# Recognition of a SnoaL-like protein by a helical minibinder

A site that mixes hydrophobic and charged groups poses a double problem: a binder must cover the nonpolar surface while finding partners for any polar groups it buries. The SnoaL-like domain-containing protein from Actinomycetes presented such a site, with leucines and phenylalanines alongside glutamates, histidines and exposed backbone.

Target sequence: MTTLEQRLQRLEDLEAIRALDAKYCRVLDDGEWAALVDLFTSDGEFIGLSRARGHEELLAFFSGLAEGGLTAFWHHVTNLEIDLDGDTASVRSFLWQPCVLHGVPHVAAGRYRDTVTRAGGRWRYRTKQVLFHYFAPLSEGWGDGVFTLDAARATHPRHQ

Starting 84-residue minibinder: SREFRRRIIAEALRRAAEVLRKAKREGALPPGESIEDLLERIEEVMESGDPEEYRKLMRALLELFKDAPEYARQLYYAAAIPLP

Predicted structure:
């Protein structure tokens, strides 16, 4: 590859990885389970409060969400940071997810730490890891001490 | 992959059982409720893996703690096991 071709490939890979994340959110939220599972490698793994590895477990996990009482959700993923290295990449992002659990509106907030790989011209998740930092009924909102801006700590934490 | 789904339900119920034990220890189990009966029902649904019985049981537990939001929140956290 020439230097110009390498730069173009890098830009195309970055855009394809962003499109992968957008597709993930859409097909997950729309309940398109086969399409969702196809975004993972054959040994791909979802790692959250539950773990599912491989297409059979992934399909069972995602298609069973309503059976577990989780009947609606909307994944809003932002702040993507992509560390591309050839045919692999690590992707970090933020998650904001309103949802309905056992008939009650909730909000989840967290982070993704994913690994993705390109094979046959397609980027797929090898691992999708979610770390939830907050989960509560919408009616409770942010309670005292659950989430604060720490501007005072940024100016004072080591001076006490 | 009914076995996989059964395991997810079982894990959620196992965590719910720990919330019930904590509530009992802290004197927060509502009057007239037997911890032994509640745990037995949990075990029965864990063994069956029936999603409808799971949803009924989990909603009943949440209703039980409607006036104790700190325990209800812990039950929602247990029920969040399948959160994608």
């Amino acid at each position: 590859m020439t230097t110009l071709e390498q730069r173009l490939q890098r830009l195309e890979d970055l855009e394809a990885i962003r499109a992968l994340d957008a597709k993930y959110c859409r097909v997950l939220d729309d309940g398109e389970w086969a399409a969702l599972v196809d975004l993972f490698t054959s040994d791909g793994e979802f790692i959250g409060l539950s773990r599912a590895r491989g297409h059979e477990e992934l399909l069972a996990f995602f298609s069973g969400l309503a059976e577990g009482g989780l009947t609606a959700f909307w994944h809003h993923v932002t702040n993507l940071e992509i560390d591309l290295d050839g045919d692999t990449a690590s992707v970090r992002s933020f998650l904001w997810q309103p949802c309905v659990l056992h008939g009650v509106p909730h909000v989840a907030a967290g982070r993704y730490r994913d690994t993705v790989t390109r094979a046959g011209g397609r980027w797929r998740y090898r691992t999708k890891q979610v770390l939830f930092h907050y989960f509560a009924p919408l009616s409770e909102g942010w309670g005292d001490g659950v989430f604060t801006l720490d501007a005072a700590r940024a100016t004072h934490p080591r001076h006490q | 992959s009914r076995e996989f789904r059964r395991r997810i339900i079982a894990e959620a119920l196992r965590r719910a059982a720990e919330v019930l034990r904590k509530a009992k220890r802290e004197g927060a189990l509502p009057p007239g409720e037997s911890i032994e009966d509640l745990l037995e029902r949990i075990e029965e649904v864990m063994e069956s893996g029936d999603p409808e019985e799971y949803r009924k049981l989990m909603r009943a537990l949440l209703e039980l703690f409607k006036d104790a939001p700190e325990y209800a929140r812990q039950l929602y956290y247990a029920a969040a096991i399948p959160l994608p």

All structures and binding outcomes here were computed predictions, and none was measured.

At the start, binder helix 1 lay against the target helix bearing Glu57, Phe61 and Glu67. Binder helix 3 met target His102, helix 4 reached target Val104 and Pro137, and the tail ended among target Leu28, Phe62 and Leu65. Each trial edited the working design, the highest-ranked sequence so far, and was compared with it.

## Helices 1 and 3 around target Phe61, Glu67 and His102

Trial 1 changed Arg5 to His and Pro51 to Arg, and predicted binding was greatly reduced. His5 kept the hydrogen bond to the backbone of target Ala60 but lost the arginine's hydrogen bond to target Ser63 and salt bridge with Glu67. Binder Arg51 paired with that glutamate instead, apparently without compensating.

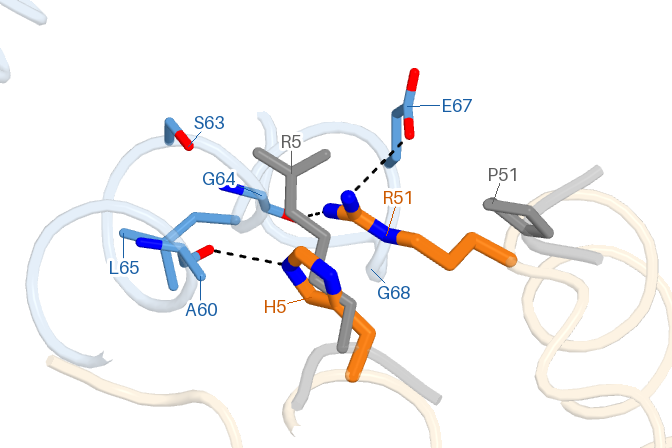
Arg5 to His and Pro51 to Arg near target Ala60, Ser63 and Glu67, with old side chains gray, new ones orange and target residues blue. The close-ups each come from a single predicted structure, whose polar contacts are dashed; only those that persist from model to model count as bonds in the text.

With Phe4 to Trp and Leu62 to Asp, trial 2 ranked far lower. Phe4 had rested on target Ala52, Glu57, Ala60 and Phe61, and Leu62 on target His102. The variant could not be placed reliably, so neither the larger ring nor the new charge could be singled out.

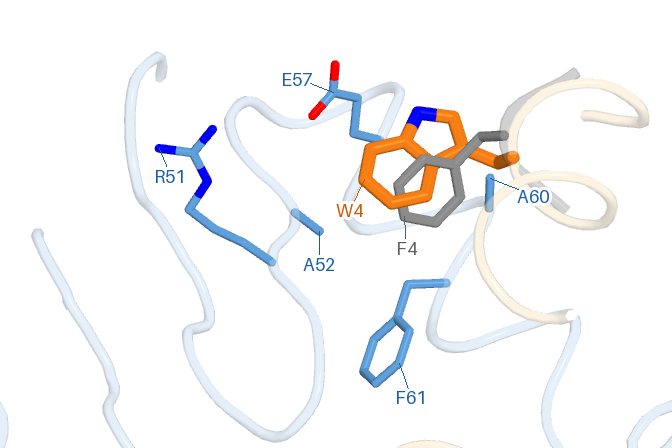
Phe4 to Trp beside target Ala52, Glu57 and Phe61.

Trial 3, Phe4 to Gly with Met58 to Gln, also ranked far lower. No dependable complex emerged. Glycine removed the side chain covering target Phe61, and glutamine made a neighbor of target His102 more polar, so lost nonpolar contact was a plausible cause.

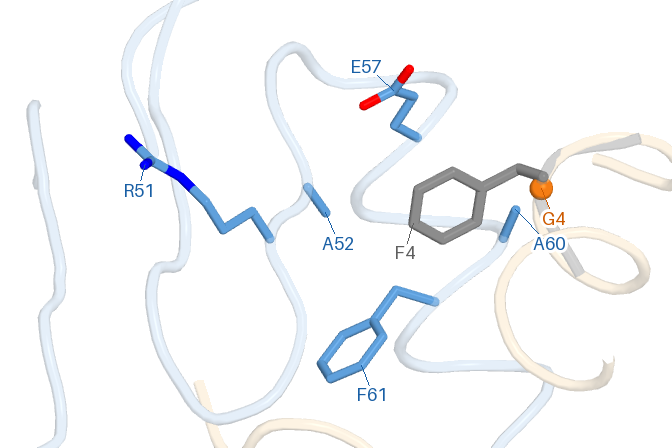
Phe4 to Gly, overlaid on the earlier pose, near target Glu57 and Phe61.

Arg5 to Tyr and Leu62 to Ser sharply reduced predicted binding in trial 4. Tyr5 only grazed target Ala60, Ser62 lost hold of target His102, and the binder shifted. New hydrogen bonds from binder Arg7 and Arg15 to the target backbone seemingly could not replace the polar network of Arg5.

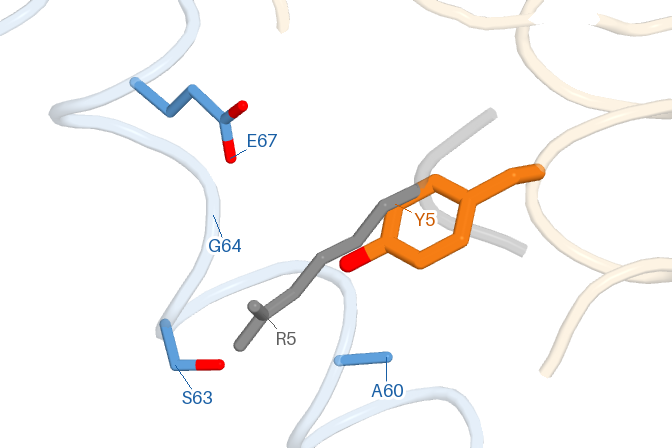
Arg5 to Tyr near target Ala60, Ser63 and Glu67.

Phe4 to Leu and Ile9 to Leu improved predicted binding in trial 5, and both entered the working design. Leu4 still lay against target Glu57 and Phe61, while Leu9 brushed target Glu67 and Gly68, where isoleucine had made no lasting contact. Binder Ile8 also reached target Ser50. An aromatic ring thus appeared unnecessary at position 4, although either edit could have supplied the gain.

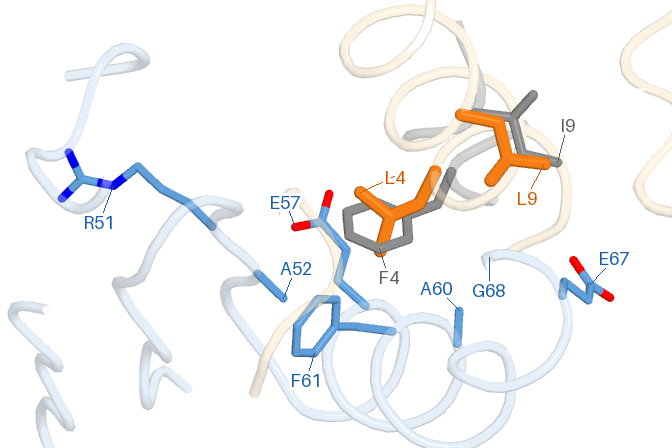
Phe4 to Leu and Ile9 to Leu with target Glu57, Phe61, Glu67 and Gly68.

## Contacts around the target's loops and Phe135

Trial 6 combined Arg15 to Val with Ala80 to Leu and ranked far lower. Arg15 had lacked a stable target partner, whereas Ala80 had sat against target Phe135. Leucine may have crowded that spot, but the variant's placement was too uncertain to tell.

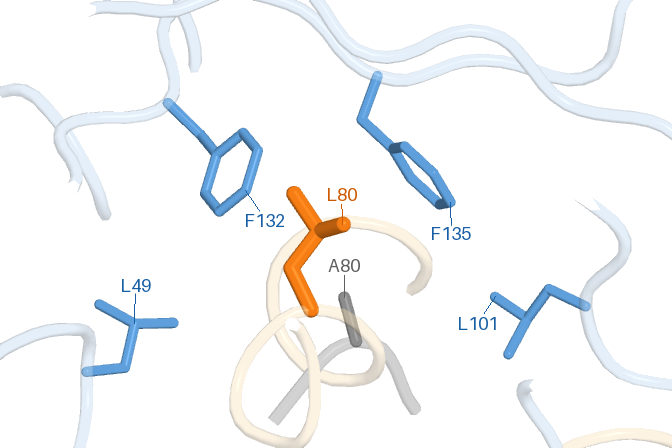
Ala80 to Leu among target Leu49, Leu101, Phe132 and Phe135.

After Arg15 to Pro and Pro51 to Ala in trial 7, predicted binding was much reduced. Ala51 still touched target Glu67, but binder Leu62 left target His102, and binder Tyr76 traded target His106 for Ala136 and Glu140. Proline lacks the amide hydrogen that a helix uses, so Pro15 may have disturbed helix 1 without itself engaging the target.

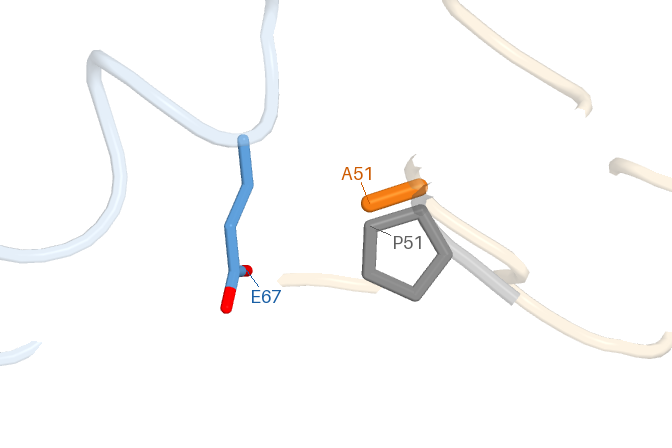
Pro51 to Ala beside target Glu67.

Trial 8 changed Leu9 to Gln and Tyr76 to Phe, and ranked far lower. Gln9 lost leucine's light contacts. Tyr76 had covered target Leu101, Val104, His106 and Pro137, whereas Phe76 met Ala136 and Pro137 in a shifted complex. Binder Arg5 also lost its hydrogen bonds to target Ala60 and Ser63. Either edit could have prompted the movement.

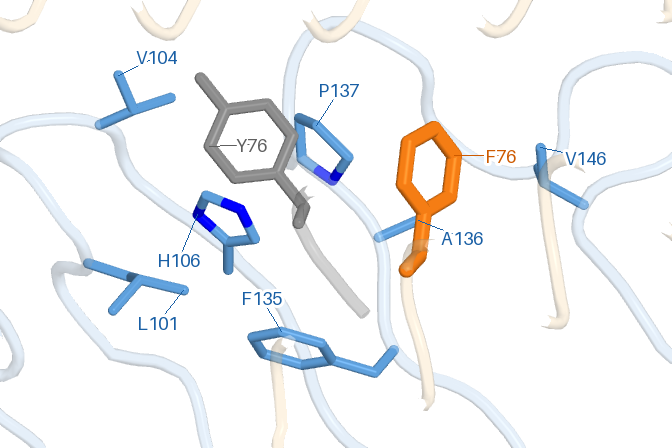
Tyr76 to Phe near target Val104, His106, Ala136 and Pro137.

Tyr54 to His and Ala80 to Met, in trial 9, greatly reduced predicted binding. The original residues had touched target Gly68 and Phe135, respectively, and the variant had no well-defined placement. Together with trial 6, this suggested limited room at position 80, though neither trial isolated it.

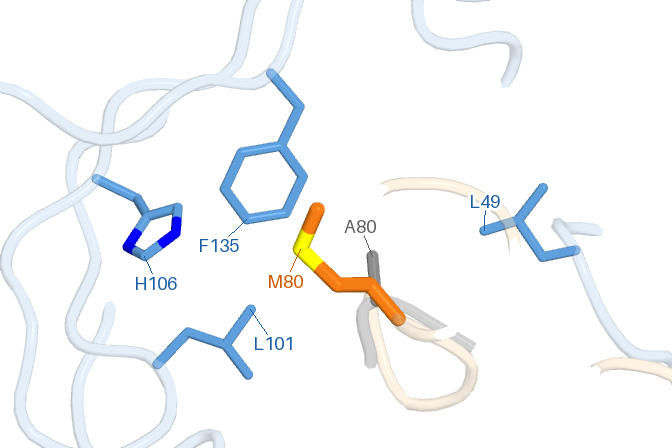
Ala80 to Met among target Leu49, Leu101, His106 and Phe135.

In trial 10, Ile8 to Gln and Arg55 to Met ranked far lower. Ile8 had covered target Ser50 and Phe61, and Arg55 had donated a hydrogen bond to the backbone of target Glu67. No trustworthy structure resulted, but polar glutamine probably suited the first role poorly, and methionine's side chain could not fill the second.

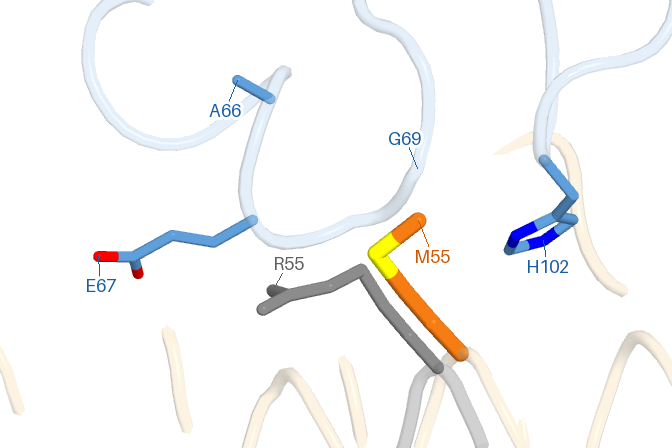
Arg55 to Met near target Glu67, Gly69 and His102.

## Target Glu140 and the binder's tail

Trial 11 introduced Arg59 to Glu and Arg73 to Phe, and predicted binding fell steeply. The edits reversed a charge beside target His102 and removed the cation paired with target Glu140. Either might have mattered, and the new contacts could not be assigned.

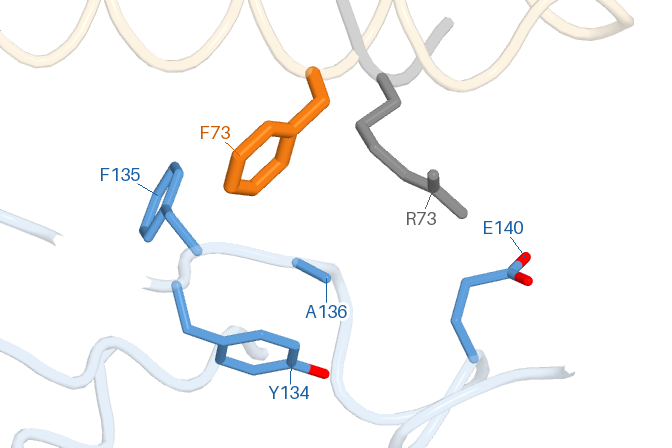
Arg73 to Phe near target Phe135, Ala136 and Glu140.

Tyr54 to Arg with Leu83 to Ser placed trial 12 far below the working design. Tyr54 had lain on target Gly68, and Leu83 among target Leu70, Phe132 and Phe135. The binding geometry became uncertain, plausibly because small, polar serine could not fill that hydrophobic cluster.

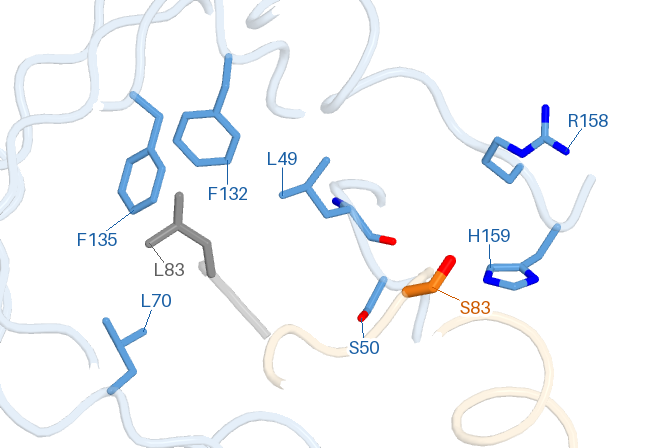
Leu83 to Ser, overlaid on the earlier pose, near target Leu70, Phe132 and Phe135.

Trial 13, Pro69 to Val and Arg73 to Lys, strongly reduced predicted binding. Pro69 had skimmed target Glu140, the salt-bridge partner of Arg73. With no reliable complex, the cause remained open: lysine kept the charge but changed its geometry, and valine removed a backbone constraint in helix 4.

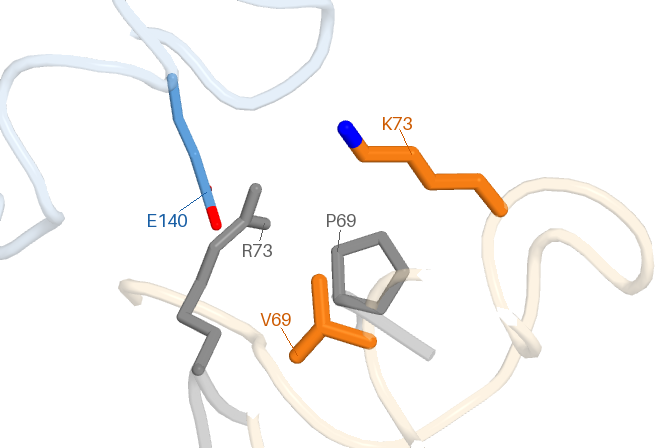
Arg73 to Lys and Pro69 to Val, overlaid on the earlier pose, beside target Glu140.

## Helix 4 and its neighbors

Trial 14 combined Arg59 to Pro, Tyr76 to Phe, Tyr77 to Glu and Ile81 to Leu, and ranked far lower. Phe76 retained only target Pro137, and position 77 moved from target Phe135 to Phe147. Leu81 kept its backbone hydrogen bond to target Ser50 and added Leu49. Binder Arg55 lost its hydrogen bond, Leu62 its histidine contact and Arg73 its salt bridge, perhaps because proline distorted helix 3.

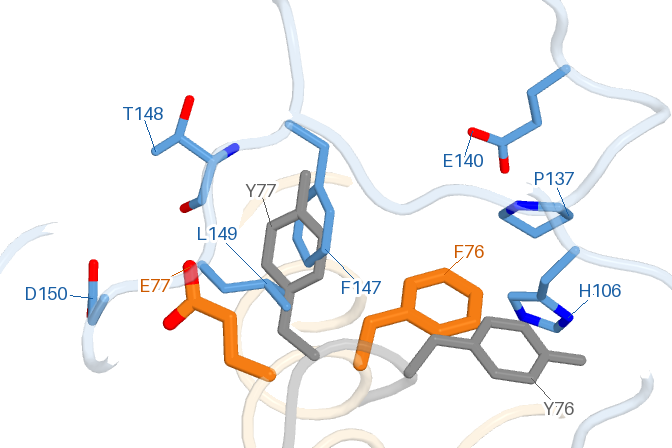
Tyr76 to Phe and Tyr77 to Glu near target His106, Pro137 and Phe147.

Met58 to His, Tyr77 to Val, Ile81 to Leu and Pro84 to Met greatly reduced predicted binding in trial 15. Pro84 had nestled among target Leu28, Phe62, Leu65 and Leu70, its backbone hydrogen-bonded to target His75 and Gln97. Losing that compact fit was one possible cause, but the variant gave no credible pose to inspect.

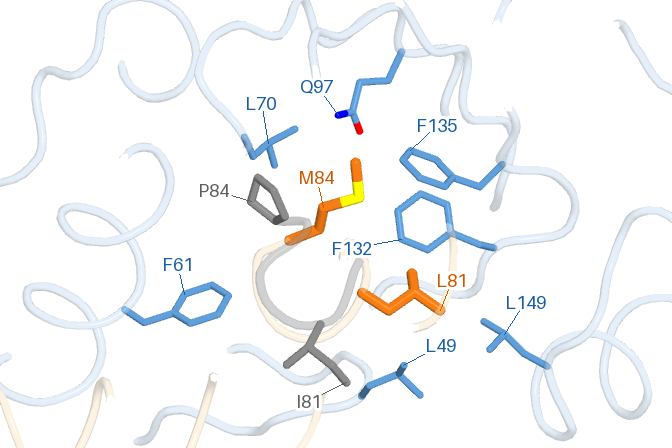
Pro84 to Met and Ile81 to Leu near target Leu49, Leu70 and Gln97.

Trial 16 changed Tyr76 to Phe and Tyr77 to Gln, ranked higher and became the working design. Phe76 preserved the contacts with target Leu101, Val104, His106 and Pro137, while Gln77 touched target Phe135 more lightly than tyrosine had. The hydroxyl at position 76 therefore seemed dispensable, and the losses in trials 8 and 14 probably depended on the accompanying edits. The contacts did not explain the gain itself.

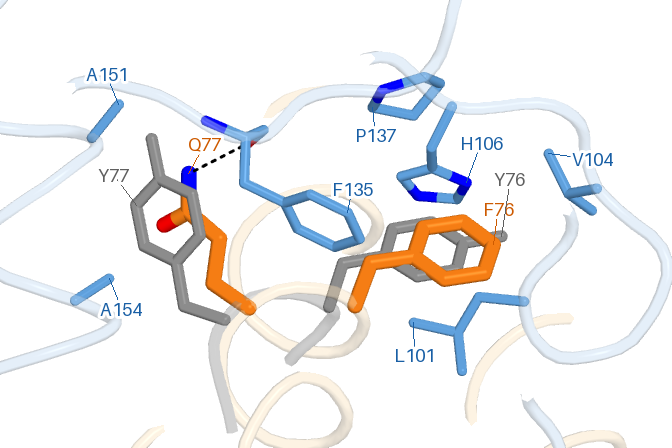
Tyr76 to Phe and Tyr77 to Gln with target Leu101, Val104, His106, Phe135 and Pro137.

With Arg14 to Glu, Arg55 to Lys, Ala72 to Arg and Ile81 to Asn, trial 17 improved predicted binding, and all four edits were carried forward. Position 14 remained without a steady partner, and Arg72 newly grazed target Val104 and Glu140. Lys55 kept target Gly69 but gave up the packing and hydrogen bond at Glu67. Asn81 retained the backbone bond to target Ser50 and added Leu49, while binder Pro82 reached target Gly68 and took over target Leu70 from binder Pro84. A better-seated tail may have helped, but no edit was tested alone.

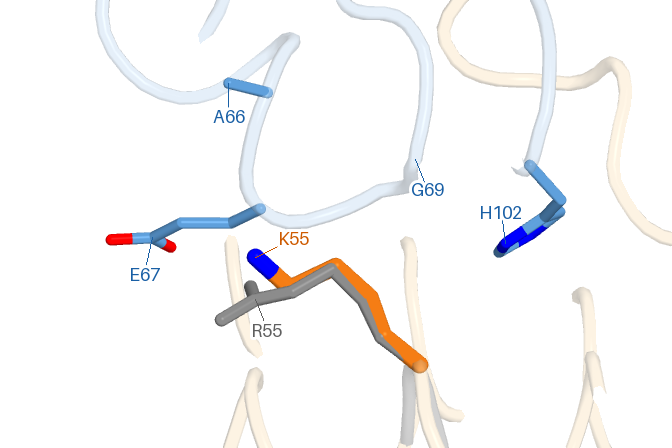
Arg55 to Lys near target Glu67, Gly69 and His102.

Trial 18, Leu62 to Tyr and Gln77 to Met, ranked lower. Tyr62 stayed on target His102, which binder Lys55 now touched too. Met77 reached target Leu149, whereas Gln77 had by then lacked a consistent partner. These added contacts left the decline unexplained.

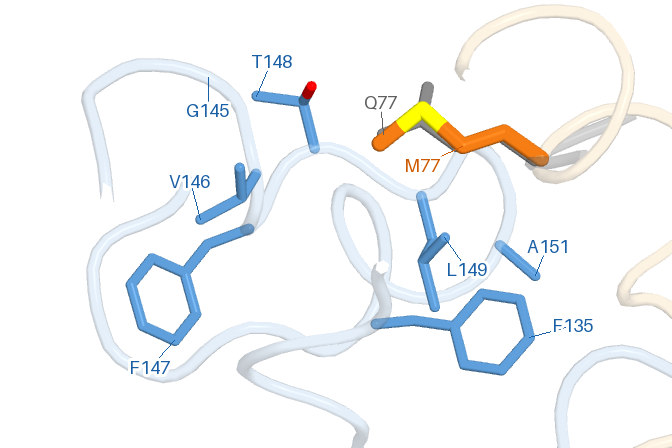
Gln77 to Met near target Phe135, Phe147 and Leu149.

## The interface as a whole

The best design came from trial 17 and ranked far higher than the start. It carried Phe4 to Leu, Ile9 to Leu, Arg14 to Glu, Arg55 to Lys, Ala72 to Arg, Tyr76 to Phe, Tyr77 to Gln and Ile81 to Asn, and its interface was predicted with confidence.

Final sequence: SRELRRRILAEALERAAEVLRKAKREGALPPGESIEDLLERIEEVMESGDPEEYKKLMRALLELFKDAPEYRRQLFQAAANPLP

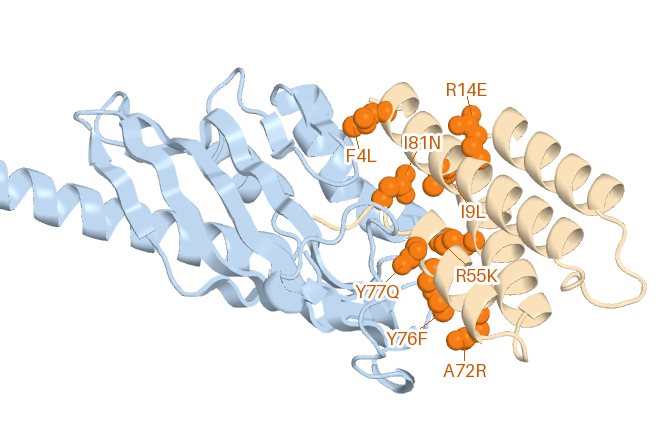
The final complex, with the target pale blue, the binder pale orange and side chains that differ from the start as orange spheres.

Because edits always came in groups, the preferences at single positions remained inferences. On helix 1, the predictions favored nonpolar Leu4 and Ile8 over target Phe61, with Arg5 bonding to target Ala60, Ser63 and Glu67. On helix 3, they favored Tyr54, Met58, Arg59 and Leu62 around target His102. Helix 4 ranked best with an aromatic ring at 76 against target Leu101, Val104, His106 and Pro137, and with Arg73 paired to target Glu140.

The favored tail had small Ala80 against target Phe135, a backbone hydrogen bond from position 81 to target Ser50, and Leu83 and Pro84 among the target's leucines and phenylalanines. The predictions disfavored variants that put proline within helices, enlarged Ala80, replaced Arg5 or Arg73, or made the nonpolar contacts at binder positions 8, 58, 62 and 83 polar.